# Mutating a nanobody against an RNA methyltransferase protein

The nanobody covers a surface made mostly of helices, with neighboring strands and loops, where leucine, threonine and tyrosine side chains lie among charged and amide groups. This surface belongs to the target, an RNA 2-O ribose methyltransferase substrate binding domain-containing protein from Enterococcaceae. All structures and outcomes here are computed by a prediction model, so real binding may differ.

Target sequence: MKRIESLTNQWVKDTKKLHKKKYRDLTNKFIIEGEHSVQEAIESHADIDVIVTTDEGIETYQSLLDDINEDNLVIVPDAILKQLSELPTPQKIIAVMNKQEESQSLGRKMLVLDTVQDPGNVGTMIRTADAAGYDQVILGEGCADVYQSKVQRALQGSQFHVSILTNVNLIQWINEVKEKNIVTIATALDETAMSYTEIGEQSSVAIVMGNEGQGVSQNILTLVDKKVYIPMKGKAESLNVAVAAGIVMFEI

Starting nanobody: QVQLQESGGGLVQAGGSLRLSCAASGRTSSLYIMGWFRQAPGKEREFVAAVFPNTGVTYNADSVKGRFTISRDNAKNTVSLQMNSLKPEDTAVYYCAASRGLEFEPGYFDYWGQGTQVTVSS

The predicted pose of the binder on its target:
């Protein structure tokens, strides 16, 4: 069991850099925070570099840590844990993770994100896809980086339950999906869209959700097999994209 | 706990080539960097080349750029240094090293091999 006591320790400085995309891309490493996310990583046998905790955390998270090799454990003072965290009042457990290889196989039920830029929305949509029984989430170019800590907090470990592809060229990807005879659906508010309730449950499907302000891009709308909308029953003109995704995924 | 084992050192004439190999064992998933340092008699240990095993990104010291090539095995547990166009000033003990951090200074490397002698005769 290793202890690091100095705020100027080089490992602490280098590990903190993982909050920046440049260094995550260079190392294929990222950080997750909190008991739930770390538990999901352990239970899924994810590739954990190291778990970082405090003396209090050893006691608090004892049952979680009992099966962890002491060589994978680093104990730090609260001040150092706070430096490694992006939260003002962090739980006293963090893990440094190695990124998993992205699967090249198509899933059965897939959620596709076209330029979803808010980290909270991306994380929520991944978690909701997991809950709805969707097995793959496709992040197109321009989506928020899935490995940033805000997305990681919002998805609550669901990244270990579903296949995630990042930085995908959506036009090429949708054409490949259509060649496999998988139905492609996008949300849209135009005259040719049908109510989402009219589609029915699909054994295989790709559902495209769009940018928070602009919706699904026009060239994707012309490419997909079907367009759907959620009928508003009140005066609101639209829903948050993550909420809309949840409504559609649980129906289709 | 990572253990490093070098191989491939020896005697070679100037202009010749050698290939060094470093096998890593143990908890290699914690590594950010693997690389090579060298130490000539009477000199300080100096950086030669490094690779980020997770991504394959490489860096070479200016003194060996264009002559030495670091590479990793696809399993990322073996790192090699191909040394071409060797000069007498390349004569040194070459050390494999590995780090859990991003710095190339010798003081920041956590794990070291025993070293292998490379001698370049004129």
């Amino acid at each position: 069991m290793k202890r690091i006591e100095s705020l100027t320790n080089q490992w602490v400085k280098d590990t903190k850099k993982l909050h920046k995309k440049k260094y995550r891309d260079l190392t294929n490493k990222f950080i997750i925070e909190g008991e739930h996310s770390v538990q999901e990583a352990i239970e899924s046998h994810a590739d954990i570099d190291v778990i970082v905790t405090t003396d209090e955390g050893i006691e608090t998270y004892q049952s979680l840590l009992d099966d962890i090799n002491e060589d994978n454990l680093v104990i730090v003072p609260d001040a150092i844990l706070k430096q490694l965290s992006e939260l003002p009042t962090p739980q006293k457990i963090i893990a440094v993770m190695n990124k998993q290889e992205e699967s090249q196989s198509l899933g059965r039920k897939m959620l596709v994100l076209d330029t979803v830029q808010d980290p909270g929305n991306v994380g929520t949509m991944i978690r909701t896809a997991d809950a709805a029984g969707y097995d793959q989430v496709i992040l197109g170019e321009g989506c928020a980086d899935v490995y940033q800590s805000k997305v990681q907090r919002a998805l609550q470990g669901s990244q270990f339950h579903v296949s995630i592809l990042t930085n995908v060229n959506l036009i090429q990807w949708i054409n490949e999906v259509k060649e496999k005879n998988i139905v492609t659906i996008a949300t849209a508010l135009d005259e040719t869209a049908m109510s989402y309730t009219e589609i029915g449950e699909q054994s295989s499907v790709a559902i495209v959700m769009g940018n928070e302000g602009q919706g699904v891009s026009q060239n994707i709308l012309t490419l997909v097999d079907k367009k759907v909308y959620i009928p508003m029953k009140g005066k609101a003109e639209s829903l948050n994209v993550a909420v809309a995704a949840g409504i559609v995924m649980f129906e289709i | 706990q990572v253990q490093l084992q070098e191989s491939g050192g020896g005697l070679v004439q100037a202009g010749g080539s050698l290939r060094l190999s470093c096998a890593a064992s143990g908890r290699t998933s914690s590594l950010y960097i693997m690389g090579w340092f060298r130490q000539a008699p009477g000199k300080e240990r100096e950086f030669v080349a490094a690779v980020f095993p997770n991504t394959g990104v490489t860096y070479n010291a200016d003194s060996v750029k264009g002559r030495f090539t670091i590479s990793r095995d696809n399993a990322k547990n073996t790192v090699s240094l191909q040394m071409n166009s060797l000069k007498p000033e390349d004569t040194a003990v070459y050390y494999c090293a590995a780090s859990r951090g991003l710095e190339f200074e010798p003081g920041y490397f956590d794990y070291w091999g025993q070293g292998t002698q490379v001698t370049v005769s004129s």

Residues are numbered sequentially along each chain, not by an antibody scheme, and CDR1, CDR2 and CDR3 are the nanobody's binding loops. Each design is compared with the parent sequence, the best one up to that point.

## Leucine in place of Phe52

Q: Phe52 in CDR2 rests against the target's Leu26 and Thr27. If we introduce leucine here, should we expect the binder to improve?

A: No, expect a steep decline. The model cannot place this design reliably on the target. Leucine is hydrophobic too, but probably cannot cover the same area as the broad aromatic ring.

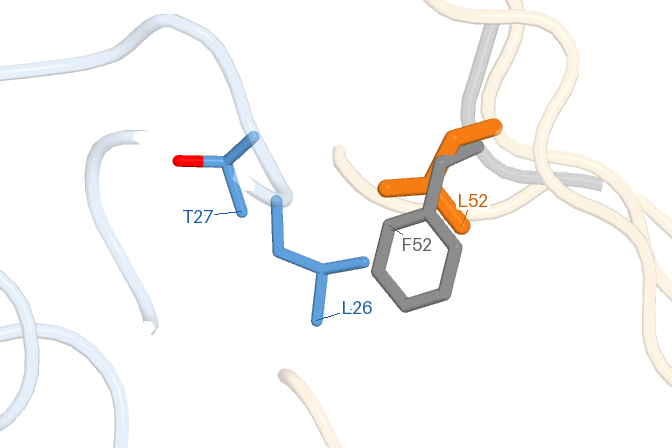
Leucine (orange) in place of Phe52 (gray), overlaid on the parent's pose, with target Leu26 and Thr27 in blue. These views use one predicted model apiece and draw its polar contacts as dashes; some don't hold up in repeat predictions, and the text doesn't count them.

## Glutamate in place of Gly107

Q: Gly107 in CDR3 has no lasting contact with the target. Say we engineer in glutamate: is the prediction a gain, a loss or no real change?

A: A gain, and Glu107 joins the parent sequence. It makes no consistent contact with the target either, so the contacts do not explain the improvement.

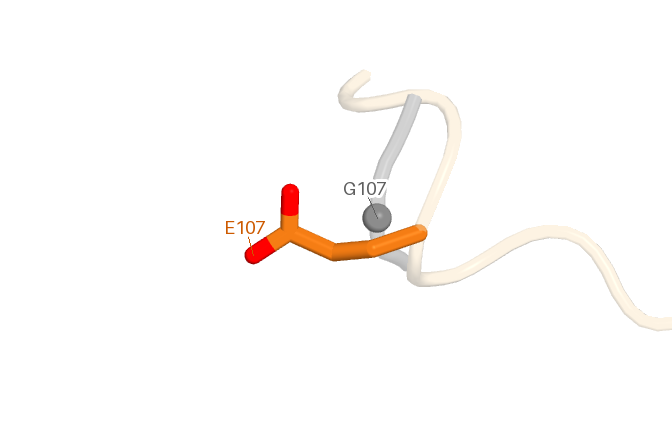
Glutamate in place of Gly107, with no target residue near enough to show.

## Isoleucine in place of Phe52

Q: Phe52 lies against target Leu26 and Thr27. Before we order isoleucine at this position, is it predicted to hurt binding?

A: Yes, predicted binding suffers badly, and no dependable arrangement of the complex emerges. With leucine faring similarly, the ring's size or flatness seems to matter beyond hydrophobicity alone.

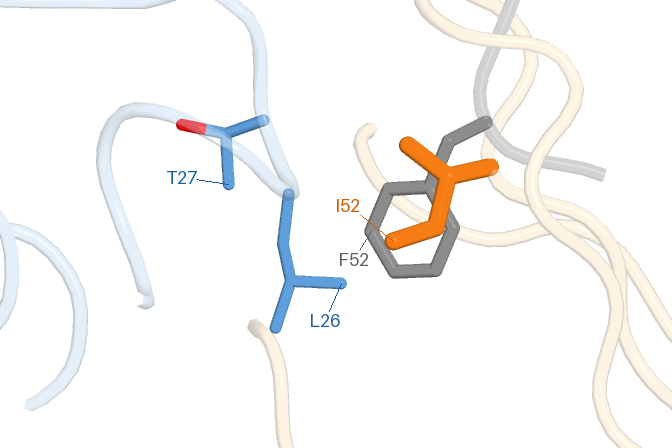
Isoleucine in place of Phe52, beside target Leu26 and Thr27.

## Histidine in place of Leu102

Q: Leu102 in CDR3 nestles against target Asp14, Lys17 and Tyr23, and its backbone hydrogen bonds to that aspartate. Does histidine here make a weaker binder?

A: Yes, much weaker in the prediction, which leaves the nanobody's position uncertain. A rigid, polar ring may fit poorly where leucine meets the target's tyrosine and the carbon chain of its lysine.

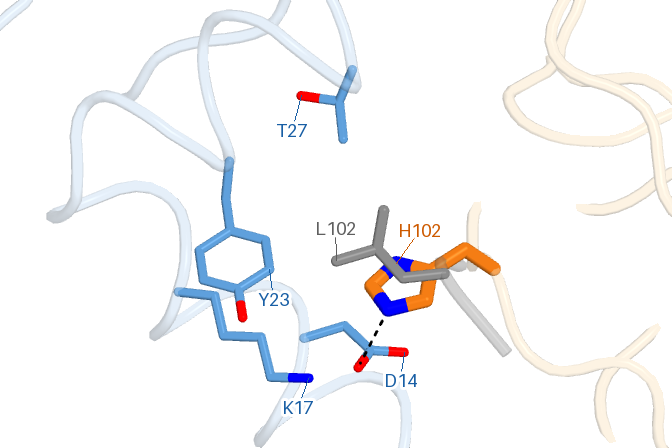
Histidine in place of Leu102, with target Asp14, Lys17, Tyr23 and Thr27.

## Threonine in place of Gly101

Q: Gly101 in CDR3 only grazes target Asp14. If we introduce threonine, should we expect an improvement?

A: No, expect a large decline, with no trustworthy placement on the target. Glycine takes little room and permits unusual backbone angles, either of which may help seat its neighbor Leu102.

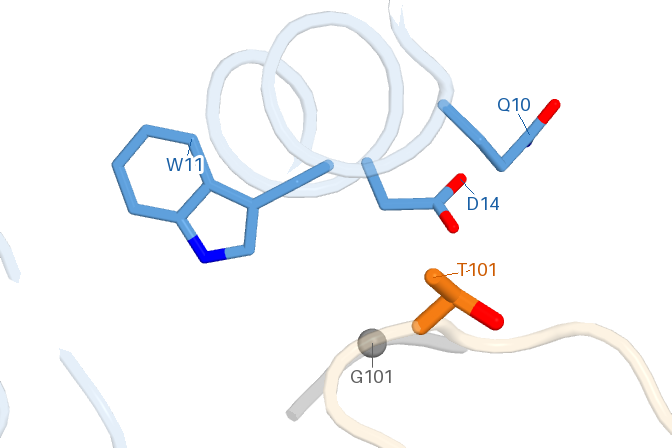
Threonine in place of Gly101, near target Gln10, Trp11 and Asp14.

## Asparagine in place of Ser30

Q: Ser30 in CDR1 brushes target Lys29 and Asp49. Say we put asparagine there: gain, loss or no real change in binding?

A: A large predicted loss. The model is unsure how the proteins meet. The bulkier amide may crowd the loop, though serine's faint contacts offer little explanation.

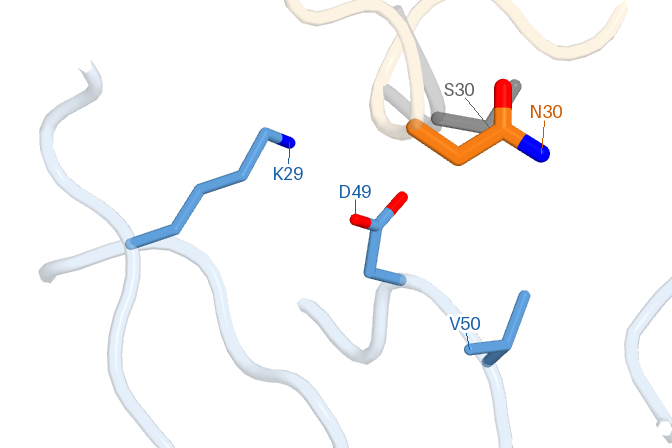
Asparagine in place of Ser30, near target Lys29, Asp49 and Val50.

## Lysine in place of Tyr108

Q: Tyr108 in CDR3 leans on target Gln10. Before a lysine mutation goes on the order sheet, should we expect it to hurt binding?

A: Yes, computed binding suffers greatly. Lysine keeps the contact with target Gln10 and even adds a hydrogen bond to it, so the contacts do not account for the drop. Perhaps the tyrosine ring also supports the shape of CDR3.

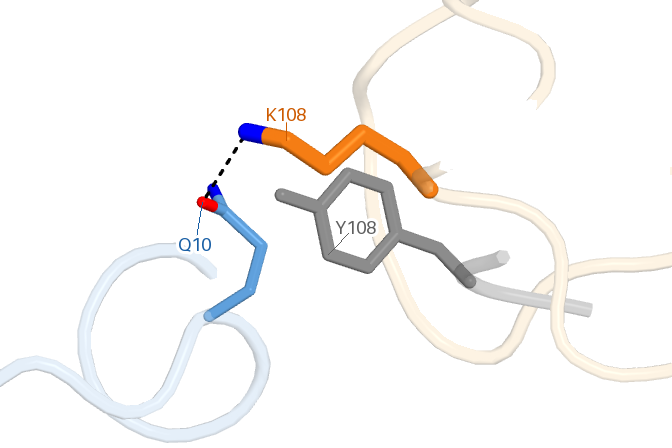
Lysine in place of Tyr108, beside target Gln10.

## Methionine in place of Leu102

Q: Leu102 touches target Asp14, Lys17 and Tyr23, with a backbone hydrogen bond to the aspartate. Does methionine make this a weaker binder?

A: Yes, it is predicted to be far weaker. Methionine retains those interactions and also reaches target Thr27, leaving no lost contact to blame. The site may prefer leucine's compact, branched shape to either a flexible chain or a histidine ring.

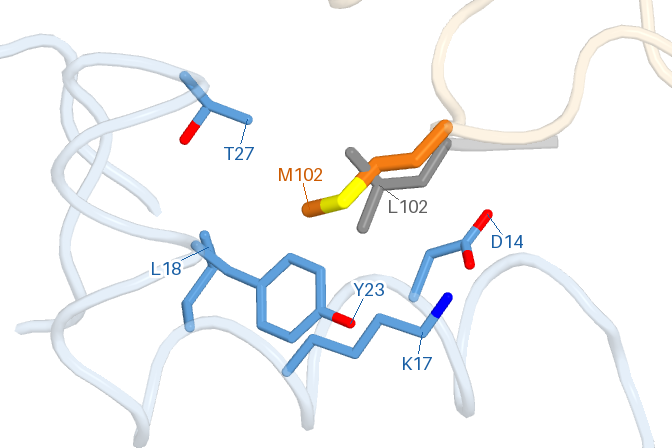
Methionine in place of Leu102, with target Asp14, Lys17, Leu18, Tyr23 and Thr27.

## Aspartate in place of Tyr32

Q: Tyr32 in CDR1 sits against target Thr27 and Lys29. If we introduce aspartate, should the binder improve?

A: No, expect a sharp decline. No convincing complex is found. Although aspartate could in principle pair with the lysine, it probably leaves a gap where the ring was and brings negative charge near target Asp49.

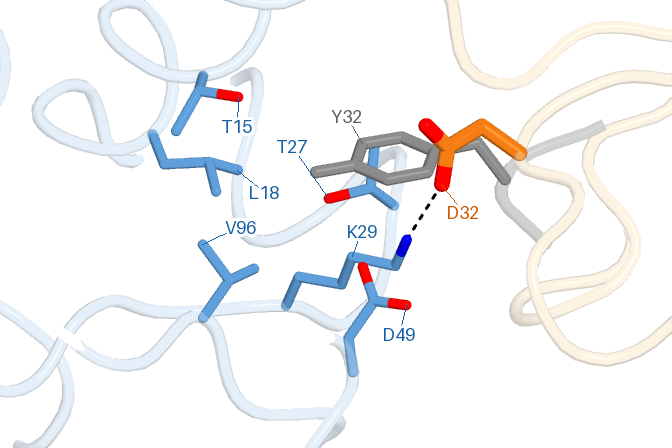
Aspartate in place of Tyr32, with target Thr15, Leu18, Thr27, Lys29, Asp49 and Val96.

## Glycine in place of Ser30

Q: Ser30 makes only glancing contact with target Lys29 and Asp49. Say we trim it to glycine: gain, loss or no real change?

A: A heavy loss is predicted, and the binding position becomes unclear. Since both a larger and a smaller residue fare poorly, crowding cannot be the whole story. Serine may help hold CDR1 in shape.

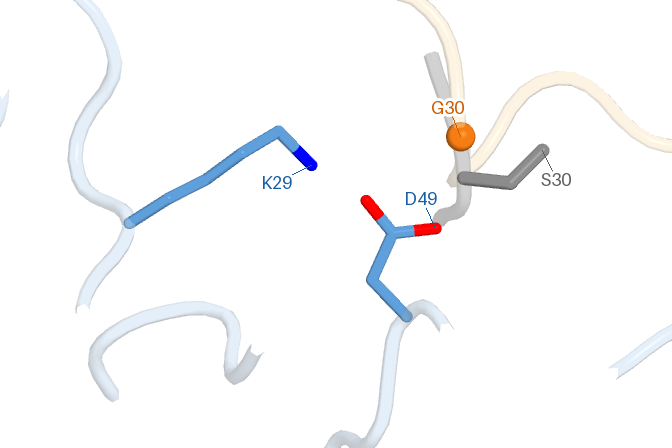
Glycine in place of Ser30, near target Lys29 and Asp49.

## Aspartate in place of Arg27

Q: Arg27 in CDR1 lies against target Asn72 and hydrogen bonds to it. Before we order aspartate here, is it likely to hurt binding?

A: Yes, modelled binding suffers severely, with no well-defined docking. Aspartate is probably too short to replace arginine's contact, and nearby target Asp49 may repel it.

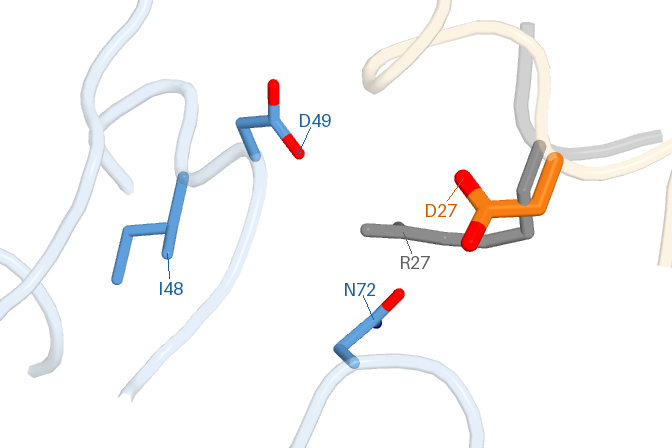
Aspartate in place of Arg27, overlaid on the parent's pose, with target Ile48, Asp49 and Asn72.

## Histidine in place of Asn54

Q: Asn54 in CDR2 touches target Asn28 and hydrogen bonds to target Asn98 and the backbone of target Thr27. Does histidine weaken the binder?

A: Yes, it is expected to be much weaker, and the model cannot settle on a bound arrangement. Histidine can form hydrogen bonds, but its ring likely cannot match the geometry of the small amide.

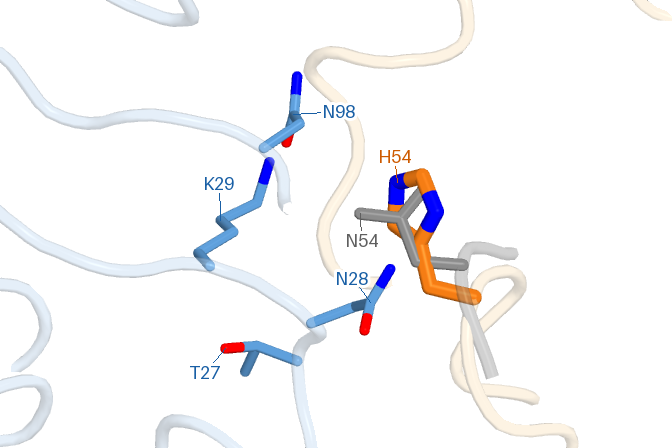
Histidine in place of Asn54, with target Thr27, Asn28, Lys29 and Asn98.

## Phenylalanine in place of Ser29

Q: Ser29 in CDR1 has backbone hydrogen bonds with target Lys29 and Asn98. If we introduce phenylalanine, should we expect an improvement?

A: No, expect a major decline. The nanobody's placement is now doubtful. A rigid, hydrophobic ring may be hard to accommodate beside the polar target residues Asp47 and Asn98.

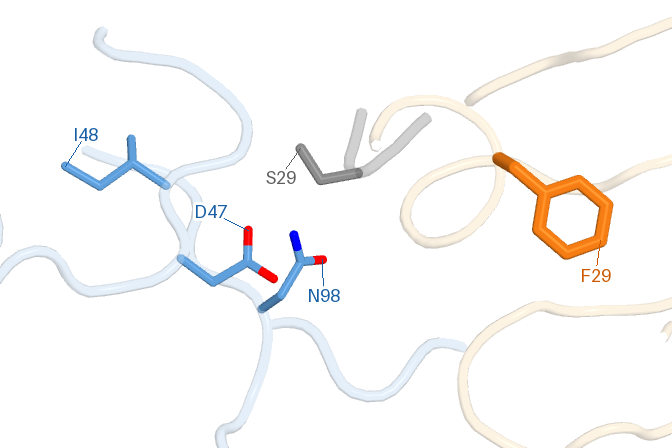
Phenylalanine in place of Ser29, overlaid on the parent's pose, with target Asp47, Ile48 and Asn98.

## Arginine in place of Ser29

Q: Ser29 holds target Lys29 and Asn98 through backbone hydrogen bonds. Say we engineer in arginine: gain, loss or no real change?

A: A predicted gain, and Arg29 joins Glu107 in the parent sequence. The backbone bonds remain, while the side chain lies along target Asp47 and Asn98 and forms a salt bridge with the aspartate. The contrast with phenylalanine suggests that a large residue suits this spot when it is flexible and complements the charge.

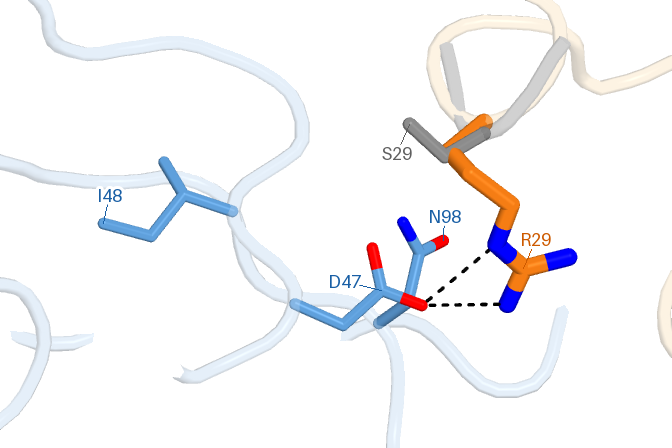
Arginine in place of Ser29, with target Asp47, Ile48 and Asn98.

## Glutamine in place of Glu103

Q: Glu103 in CDR3 touches target Gln10 and forms a salt bridge with target Lys17, while sitting near the like charge of target Asp14. Before we order glutamine, should we expect it to hurt binding?

A: No, it is predicted to help, and Gln103 enters the parent sequence. It gives up the salt bridge, stays against target Gln10 and hydrogen bonds to target Asp14. Turning a repulsion into a hydrogen bond apparently outweighs the lost charge pair.

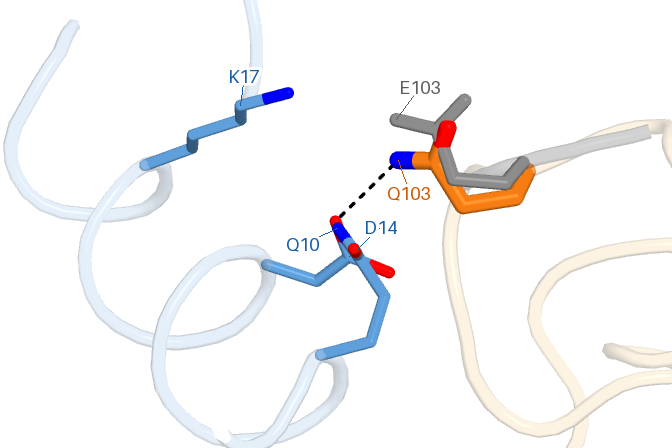
Glutamine in place of Glu103, with target Gln10, Asp14 and Lys17.

## Glutamate in place of Thr55

Q: Thr55 in CDR2 fits against target Leu26, Thr27 and Asn28 and hydrogen bonds to the leucine's backbone. Does glutamate make a weaker binder?

A: Yes, predicted binding is weaker, so threonine stays. Glu55 finds no stable contact, and other binder residues shift. Pro53 now meets target Thr27 and makes a backbone hydrogen bond with target Asn28, while Asn54 switches its bond from the backbone of target Thr27 to that of Asp25. Phe52 loses target Thr27, and framework Gln1 loses target Asp71. The short threonine likely keeps CDR2 aligned in a way the longer, charged glutamate cannot.

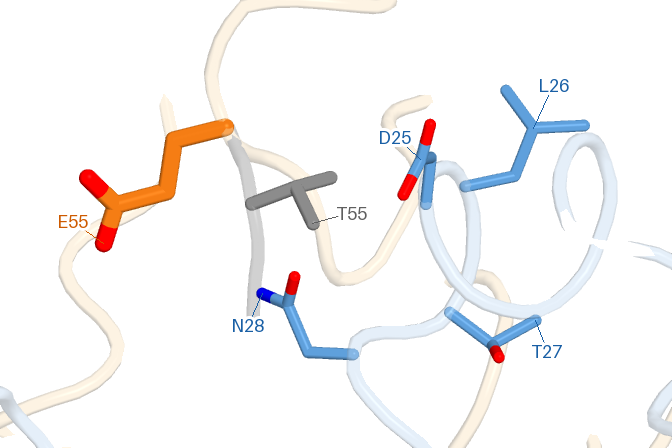
Glutamate in place of Thr55, with target Asp25, Leu26, Thr27 and Asn28.

## What this target wants from a binder

The best design carries arginine in place of Ser29, glutamine in place of Glu103 and glutamate in place of Gly107. It is predicted to be far better than the starting nanobody, and its interface is modelled with confidence.

Final sequence: QVQLQESGGGLVQAGGSLRLSCAASGRTRSLYIMGWFRQAPGKEREFVAAVFPNTGVTYNADSVKGRFTISRDNAKNTVSLQMNSLKPEDTAVYYCAASRGLQFEPEYFDYWGQGTQVTVSS

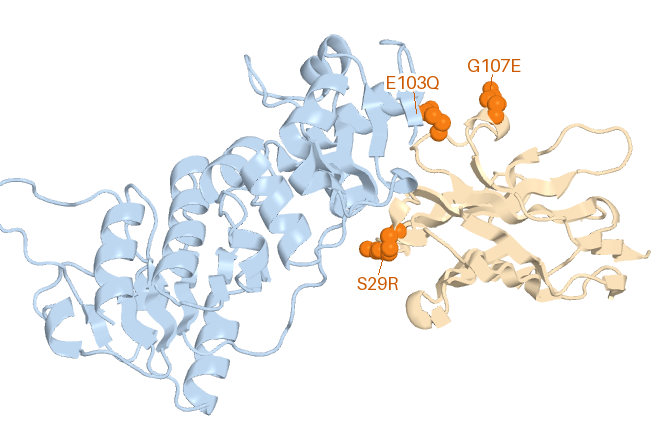
The whole final complex, with the target pale blue, the binder pale orange and the mutated side chains as orange spheres.

In CDR1, the predictions favor long, positive side chains near the target's acidic residues: Arg27 by target Asp71 and Asn72, and Arg29 paired with target Asp47. Across target Leu26 to Lys29, they favor aromatic rings at binder positions 32 and 52, with the small hydrogen-bonding residues Asn54 and Thr55 alongside. Binder Val57 also touches this patch but is untested.

In CDR3, they favor leucine at 102 against target Asp14, Lys17 and Tyr23, a neutral amide at 103 beside that aspartate, and tyrosine at 108 against target Gln10. Glutamate at 107 is preferred for reasons the contacts do not reveal.

The predictions argue against acidic residues at binder positions 27, 32, 55 and 103, phenylalanine at 29, and histidine at 54 or 102. Even mild hydrophobic swaps at 52 and 102 fare badly, and Ser30 and Gly101 are best kept despite their slight contact with the target. As Met102 and Lys108 show, an added contact is not enough to make a better predicted binder.